Interviewer: What is the target?

Designer: It is a DHH family phosphoesterase from Tetragenococcus muriaticus, possibly just one domain of it. The site is a mostly helical surface, taking in the start of the chain, a short strand and a later helix.

Interviewer: The binder is a 68-residue minibinder, and these are the sequences.

Target: MRYLLSSDLDSYLQMSELVARSEYVTKNIVVAVASQNEIYDNITASKAADTLLSMNDIEAAFVITKQREQEISINARSTGNINVQRIMEKLGGGGHFSNAATQIKDKSVENVRKMLINELKQLNEKE

Starting binder: NDIDLLRELRAVLRRLKRPGLTNDDFDELRDEATALRREFKARGVPEAADMAQEHIDLIVRAQAEANA

Modelled complex:
Amino acid sequence: MRYLLSSDLDSYLQMSELVARSEYVTKNIVVAVASQNEIYDNITASKAADTLLSMNDIEAAFVITKQREQEISINARSTGNINVQRIMEKLGGGGHFSNAATQIKDKSVENVRKMLINELKQLNEKE
Amino acid sequence: NDIDLLRELRAVLRRLKRPGLTNDDFDELRDEATALRREFKARGVPEAADMAQEHIDLIVRAQAEANA
């Protein structure tokens, strides 16, 4: 007998998948990369970043999703110790010190992940 | 680390989507989500503990529907 899942389960699974896809770039920075095959709304991506930032020892979280066809979004959150605005600006976006974003056209989620990782590594190598 | 606990919570939800779950399966899933909720609370991560509670609620609903 097949059990019936409500739309609630699908919504929670989408959010759960995002946060579970996170990986550390450094000991205090995480990046989550969504499937190229799924569309996310901005609220879900933002909540995922907030959830990741709430974890112990995480100072910045970046969530990479496709929110519209042919456009990849990065939602960035940080504590007061990491300037995510500067990082998003280098990728063509902006925002505020602890709450920033960018949108990148005509790239895959994997391409955008590589671009972000490269910027994060350059930041660590400065000075 | 806390991220590994989030992966365990995802595994609970994925198993809940499988067809043919028995009452023993639902009990196991609920126990796992409850243990994760307690662990997130102990680590001081209330947003993740709230997620785990939502998983518990969904498991209870799914079991009730399967038994109806």

How should I read the comparisons?

Designer: All structures and changes in binding come from computation, not experiment. Each mutant is made from the running best and compared with it. The starting design has no reliable bound pose.

Interviewer: What does p.Ile3Ala do in the binder's first helix?

Designer: It ranks lower. Neither version settles on the target, so contacts cannot say why.

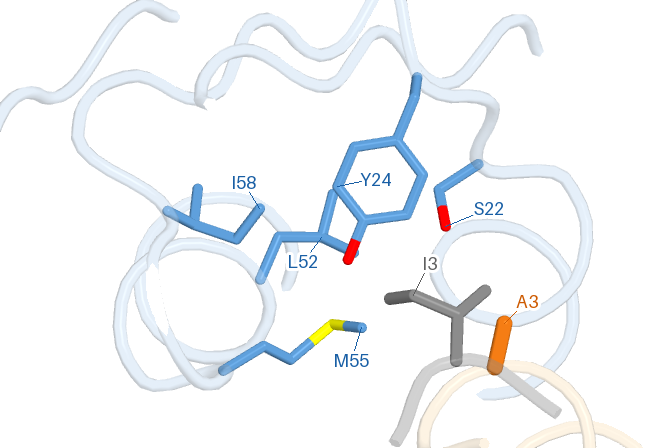
The p.Ile3Ala mutation near target Tyr24 and Met55, with the old side chain gray, the new one orange and target residues blue. Each close-up shows one of several predicted models, with close polar atoms joined by dashes; the text follows the consensus of the predictions, so the two can differ.

Interviewer: And p.Arg7Lys, one turn along?

Designer: Predicted binding is essentially unchanged. The lysine does find a position against target Ala20, forming a salt bridge with Glu23, but the mutation is not kept.

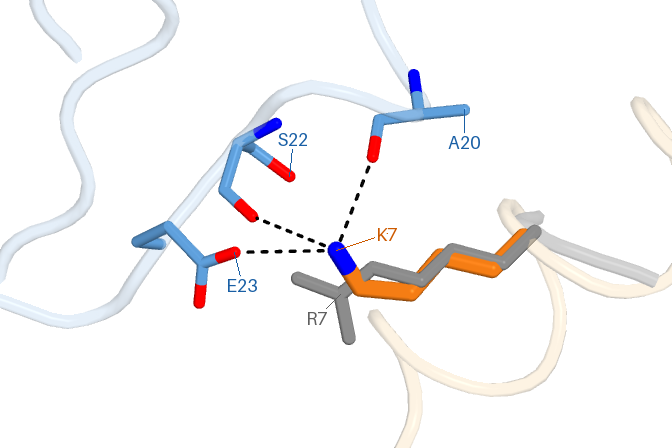
The p.Arg7Lys mutation with target Ala20, Ser22 and Glu23.

Interviewer: What about p.Arg10Gln in the same helix?

Designer: It is predicted to be tolerated, without benefit. Removing this charge leaves the pose unresolved, and the starting design stays.

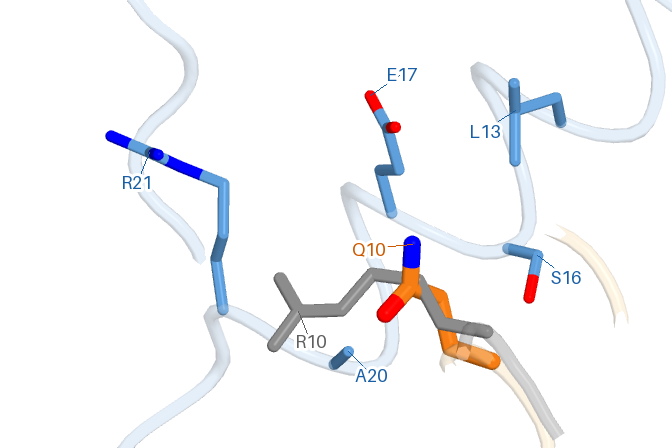
The p.Arg10Gln mutation with target Ser16, Glu17 and Ala20.

Interviewer: How does p.Leu6Lys/p.Arg7Gly fare?

Designer: Predicted affinity is lower, still without a dependable pose. Losing a hydrophobic side chain could hurt, as could a helix-weakening glycine, but the effects cannot be separated.

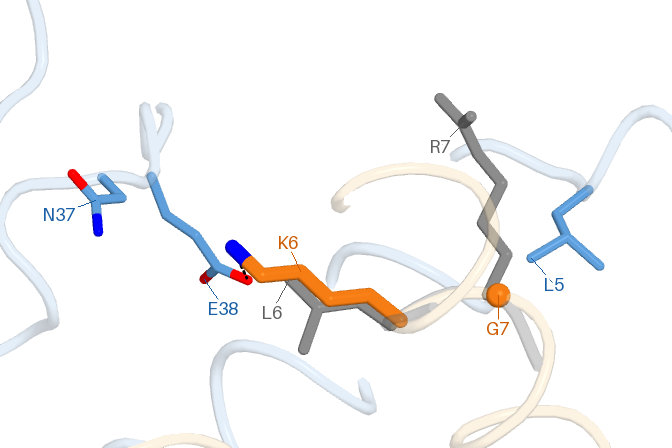
The p.Leu6Lys/p.Arg7Gly mutations near target Leu5, Asn37 and Glu38, with the old binder laid onto the new pose.

Interviewer: What happens with p.His55Leu in the third helix?

Designer: Predicted binding is improved, making this the running best. The previously unplaced binder now docks, with its Leu55 against target Tyr12. Leucine probably offers that aromatic ring a better nonpolar surface than histidine does.

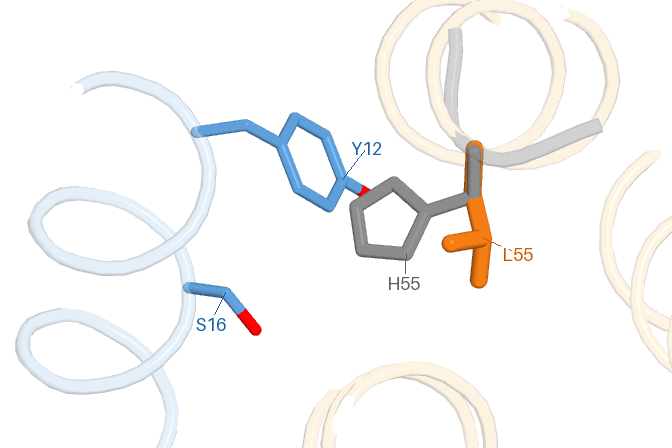
The p.His55Leu mutation with target Tyr12 and Ser16.

Interviewer: And p.Asp2Ala, at the start of the first helix?

Designer: It ranks far lower. The aspartate rests on target Met55 and Asn56 and hydrogen-bonds to Asn56, including its backbone. Alanine's side chain cannot make such bonds, which may be why the pose becomes uncertain.

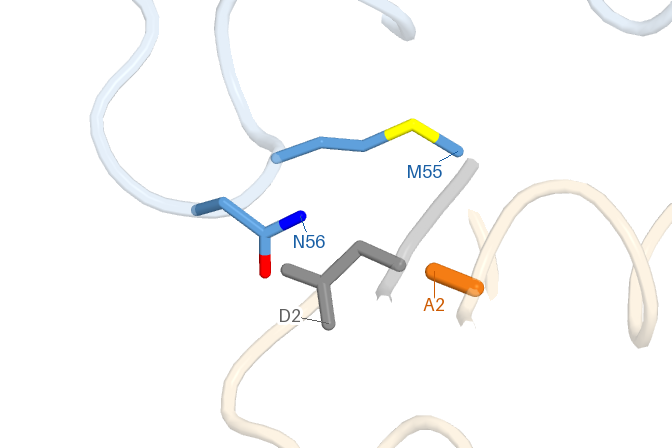
The p.Asp2Ala mutation with target Met55 and Asn56.

Interviewer: What about p.Leu16Met, near that helix's other end?

Designer: It ranks about level and is not kept. The leucine has no consistent contact, while methionine reaches target Leu9, as do binder Leu13 and Lys17. Extra packing need not bring a predicted gain.

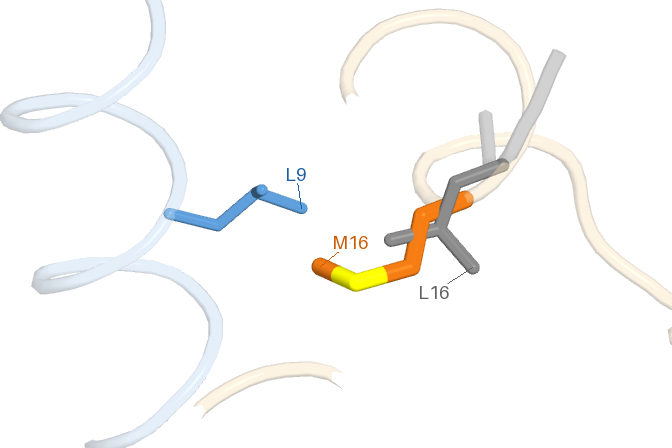
The p.Leu16Met mutation with target Leu9.

Interviewer: How about p.Leu58Tyr in the third helix?

Designer: Predicted affinity is lower. The leucine lies against target Tyr12, whereas the tyrosine meets Leu9. Binder Leu6 picks up target Thr51, but binder Met51 loses target Ser16 and Val19, suggesting that the larger ring shifts the interface.

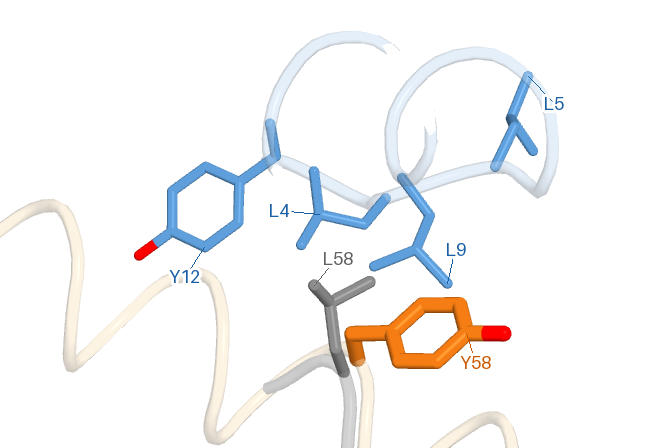
The p.Leu58Tyr mutation with target Leu9 and Tyr12.

Interviewer: And p.Glu54Met, one turn earlier?

Designer: That is predicted to be damaging. Glutamate leans on target Tyr12, but with methionine there is no trustworthy pose. This position may need a polar tip.

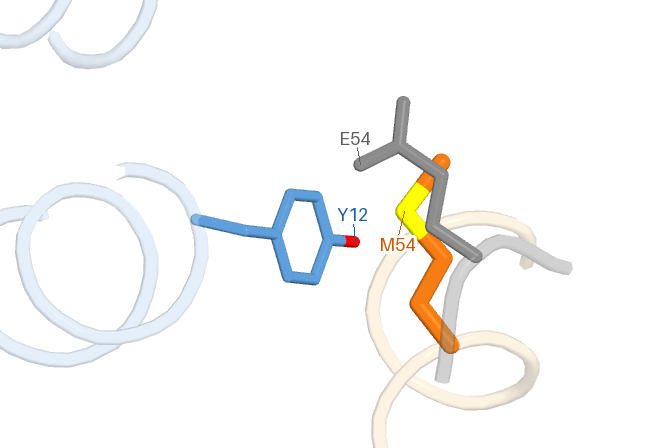
The p.Glu54Met mutation with target Tyr12.

Interviewer: What does p.Leu55Lys do?

Designer: Predicted binding is sharply reduced. The binder loses its defined placement, including the leucine's contact with target Tyr12. Since histidine also gives no clear pose, this spot seems to favor a nonpolar side chain.

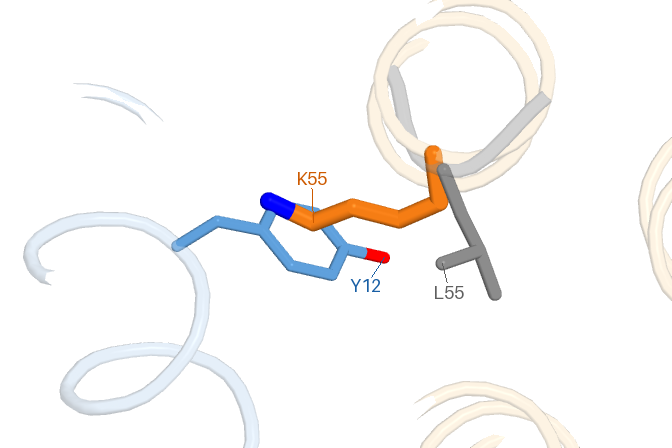
The p.Leu55Lys mutation near target Tyr12, with the mutant laid onto the earlier design's pose.

Interviewer: What about p.Arg7Ser/p.Lys17Phe, both in the first helix?

Designer: The pair ranks lower. In the running best, Arg7 touches target Ala20 and hydrogen-bonds to the backbone of Ala20 and Ser22, while Lys17 lies against target Leu13. The mutant docks unreliably. Serine may be too short or phenylalanine too bulky, but neither is tested alone.

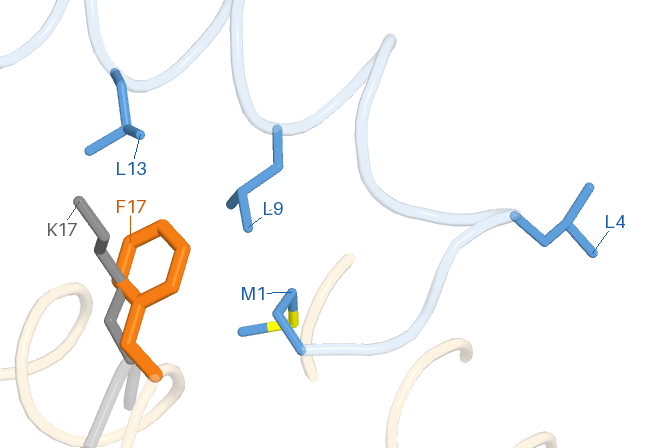
The p.Lys17Phe mutation with target Leu9 and Leu13.

Interviewer: And p.Arg10His/p.Glu47Arg, in the first and third helices?

Designer: Predicted affinity is higher, and both are carried forward. Binder Arg10 contacts target Glu17 and Ala20, with a salt bridge to Glu17. Histidine gives up that bridge, adds packing against Leu13 and Ser16, and hydrogen-bonds to Ser16 and the Glu17 backbone.

At binder position 47, arginine retains contact with target Thr51 and Ser54, drops glutamate's hydrogen bond to Ser54 and reaches Asp50. Elsewhere, binder Lys17 gains target Leu9 and a salt bridge to Asp10, while binder Arg14, Val45 and Met51 lose target Glu17, Ser54 and Val19, respectively. This comparison cannot assign credit to either mutation.

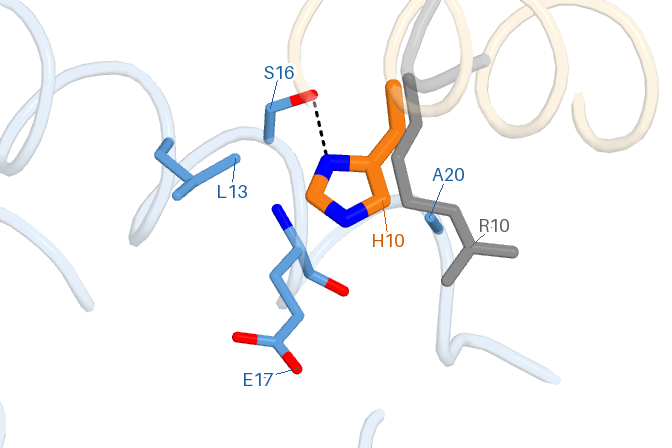
The p.Arg10His mutation with target Leu13, Ser16, Glu17 and Ala20.

Interviewer: How does p.Ala48Trp fare in the third helix?

Designer: It ranks lower. Alanine sits against target Met55. Tryptophan keeps that contact and adds hydrogen bonds to Ser54 and the Thr51 backbone. Binder Ile3 and Met51 also find new contacts, but binder Leu6 and Val45 lose target Met55, and binder Met51 loses target Ser16. The ring probably crowds its neighbors.

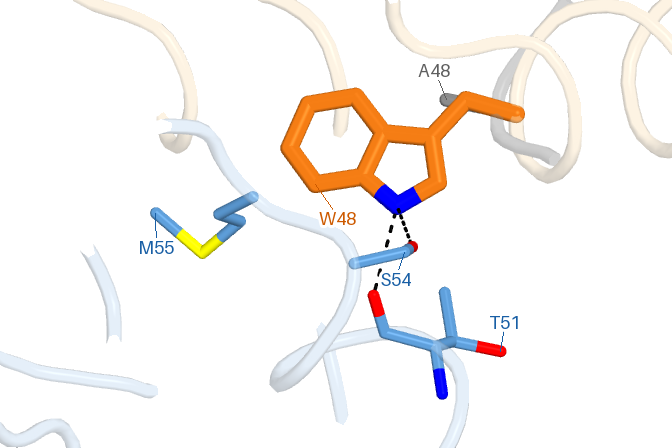
The p.Ala48Trp mutation with target Thr51, Ser54 and Met55.

Interviewer: And p.Arg47Ser next door?

Designer: Predicted binding is about the same, so arginine stays. Serine replaces the packing against target Asp50, Thr51 and Ser54 with a hydrogen bond to Ser54. Arginine thus looks dispensable, hinting that His10 matters more in the earlier pair.

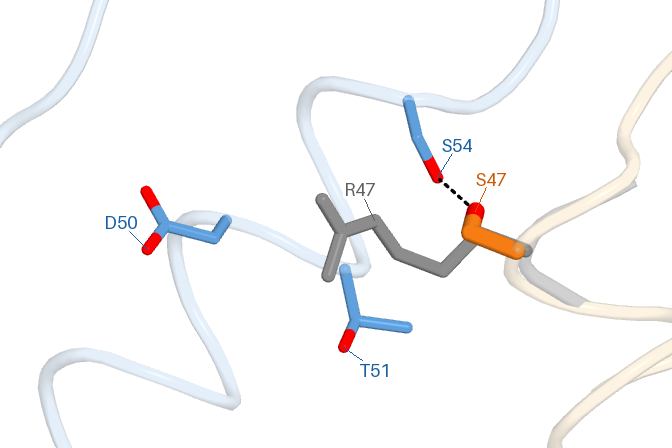
The p.Arg47Ser mutation with target Asp50, Thr51 and Ser54.

Interviewer: What about p.Arg43Met in the second helix?

Designer: It is predicted to be tolerated, though it is not adopted. Both residues hydrogen-bond to target Asn56 through their own backbone, which likely explains the indifference. Binder Ala48 loses target Met55 at no apparent cost.

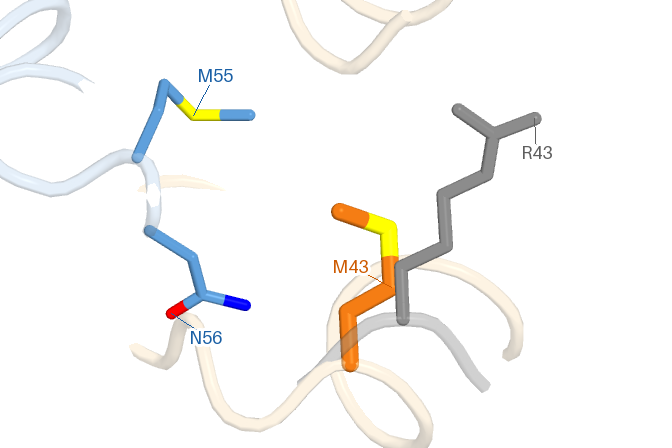
The p.Arg43Met mutation with target Met55 and Asn56.

Interviewer: What does p.Glu54Gln do?

Designer: It is predicted to be advantageous and becomes the running best. Glutamine, like glutamate, rests on target Tyr12. Binder Met51 regains target Val19, although binder His10 loses target Leu13 and binder Lys17 loses target Leu9 and Asp10. The contacts do not clearly explain the gain. Given the methionine result, a polar but uncharged side chain may fit best.

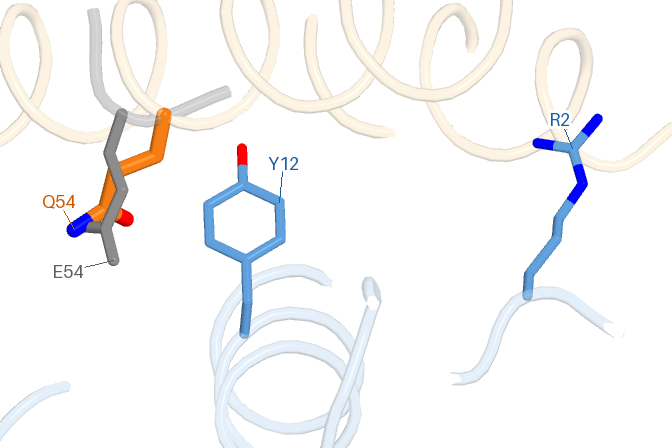
The p.Glu54Gln mutation with target Arg2 and Tyr12.

Interviewer: And p.Ile3Glu?

Designer: Predicted affinity is far lower. Isoleucine lies against target Tyr24, and glutamate leaves the binder without a settled pose. Alanine also ranks lower here, so a substantial hydrophobic side chain seems preferred.

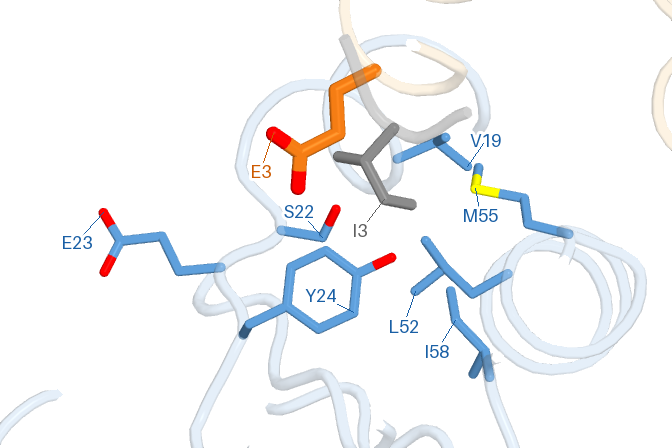
The p.Ile3Glu mutation with target Val19, Tyr24, Leu52 and Met55.

Interviewer: How about p.Leu13Ala in the first helix?

Designer: Predicted binding is greatly improved, and this is the new running best. Alanine touches target Tyr12 and Leu13, just as the binder's leucine does. Binder Leu16 and Lys17 now reach target Leu9, and binder His10 gains a hydrogen bond to the target's Glu17 backbone. The smaller side chain plausibly lets the helix sit closer.

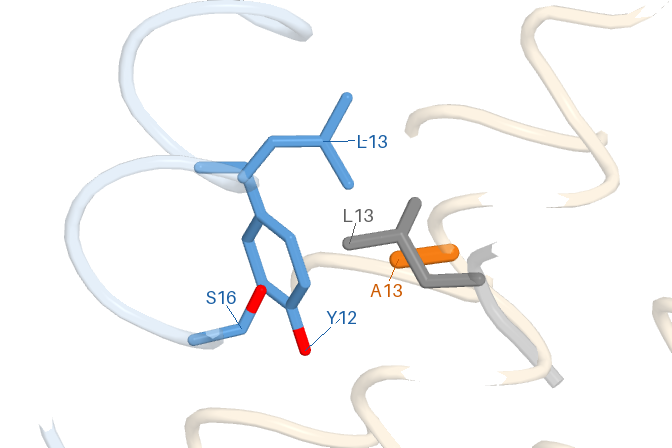
The p.Leu13Ala mutation with target Tyr12, Leu13 and Ser16.

Interviewer: What happens with p.His10Arg/p.Met51Trp?

Designer: The mutant ranks lower. Binder Arg10 and Arg14 form salt bridges with target Glu17, but histidine's hydrogen bonds and its packing against Ser16 disappear. At binder position 51, tryptophan keeps target Met15 and Ser16, adds packing and hydrogen bonding to Tyr12, and loses Val19. Either mutation could be responsible.

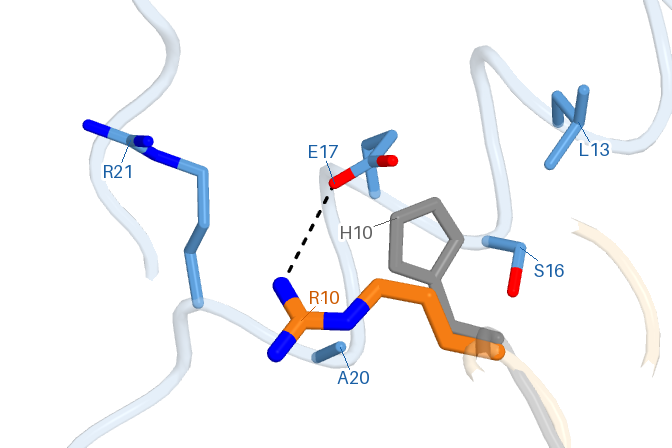
The p.His10Arg mutation with target Ser16, Glu17 and Ala20.

Interviewer: Which design is best overall?

Designer: The one carrying p.Arg10His/p.Leu13Ala/p.Glu47Arg/p.Glu54Gln/p.His55Leu. It ranks far higher than the start, and its interface is predicted with confidence.

Final binder: NDIDLLRELHAVARRLKRPGLTNDDFDELRDEATALRREFKARGVPRAADMAQQLIDLIVRAQAEANA

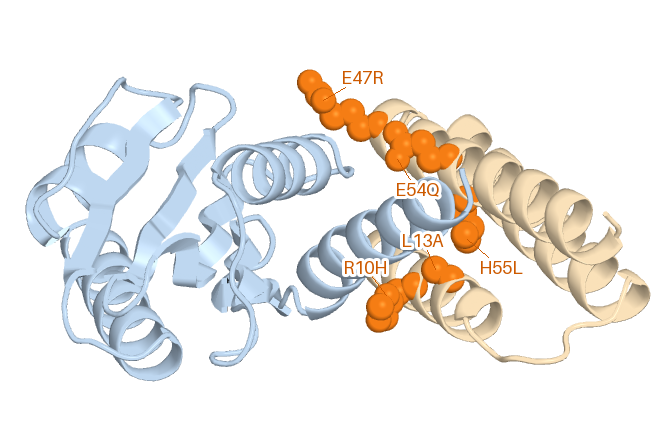
The final complex, with the target pale blue, the binder pale orange and side chains that differ from the start as orange spheres.

Interviewer: So what does this target want from a binder?

Designer: The predictions favor a close fit around target Tyr12, with nonpolar leucines at binder positions 55 and 58, neutral, polar glutamine at 54 and a small alanine at 13. Along the binder's first helix, they favor Asp2 hydrogen-bonding to target Asn56, hydrophobic Ile3 against target Tyr24, and probably His10 at target Ser16 and Glu17.

Binder Leu6 and a small Ala48 cover target Met55, while binder Arg7 and Met51 make contacts whose individual importance remains uncertain. Binder positions 16, 43 and 47 accept the substitutions tried. The predictions argue against charge at binder positions 3 and 55, alanine at 2 or 3, methionine at 54, and large rings at 48 or 58, even when those rings make new contacts.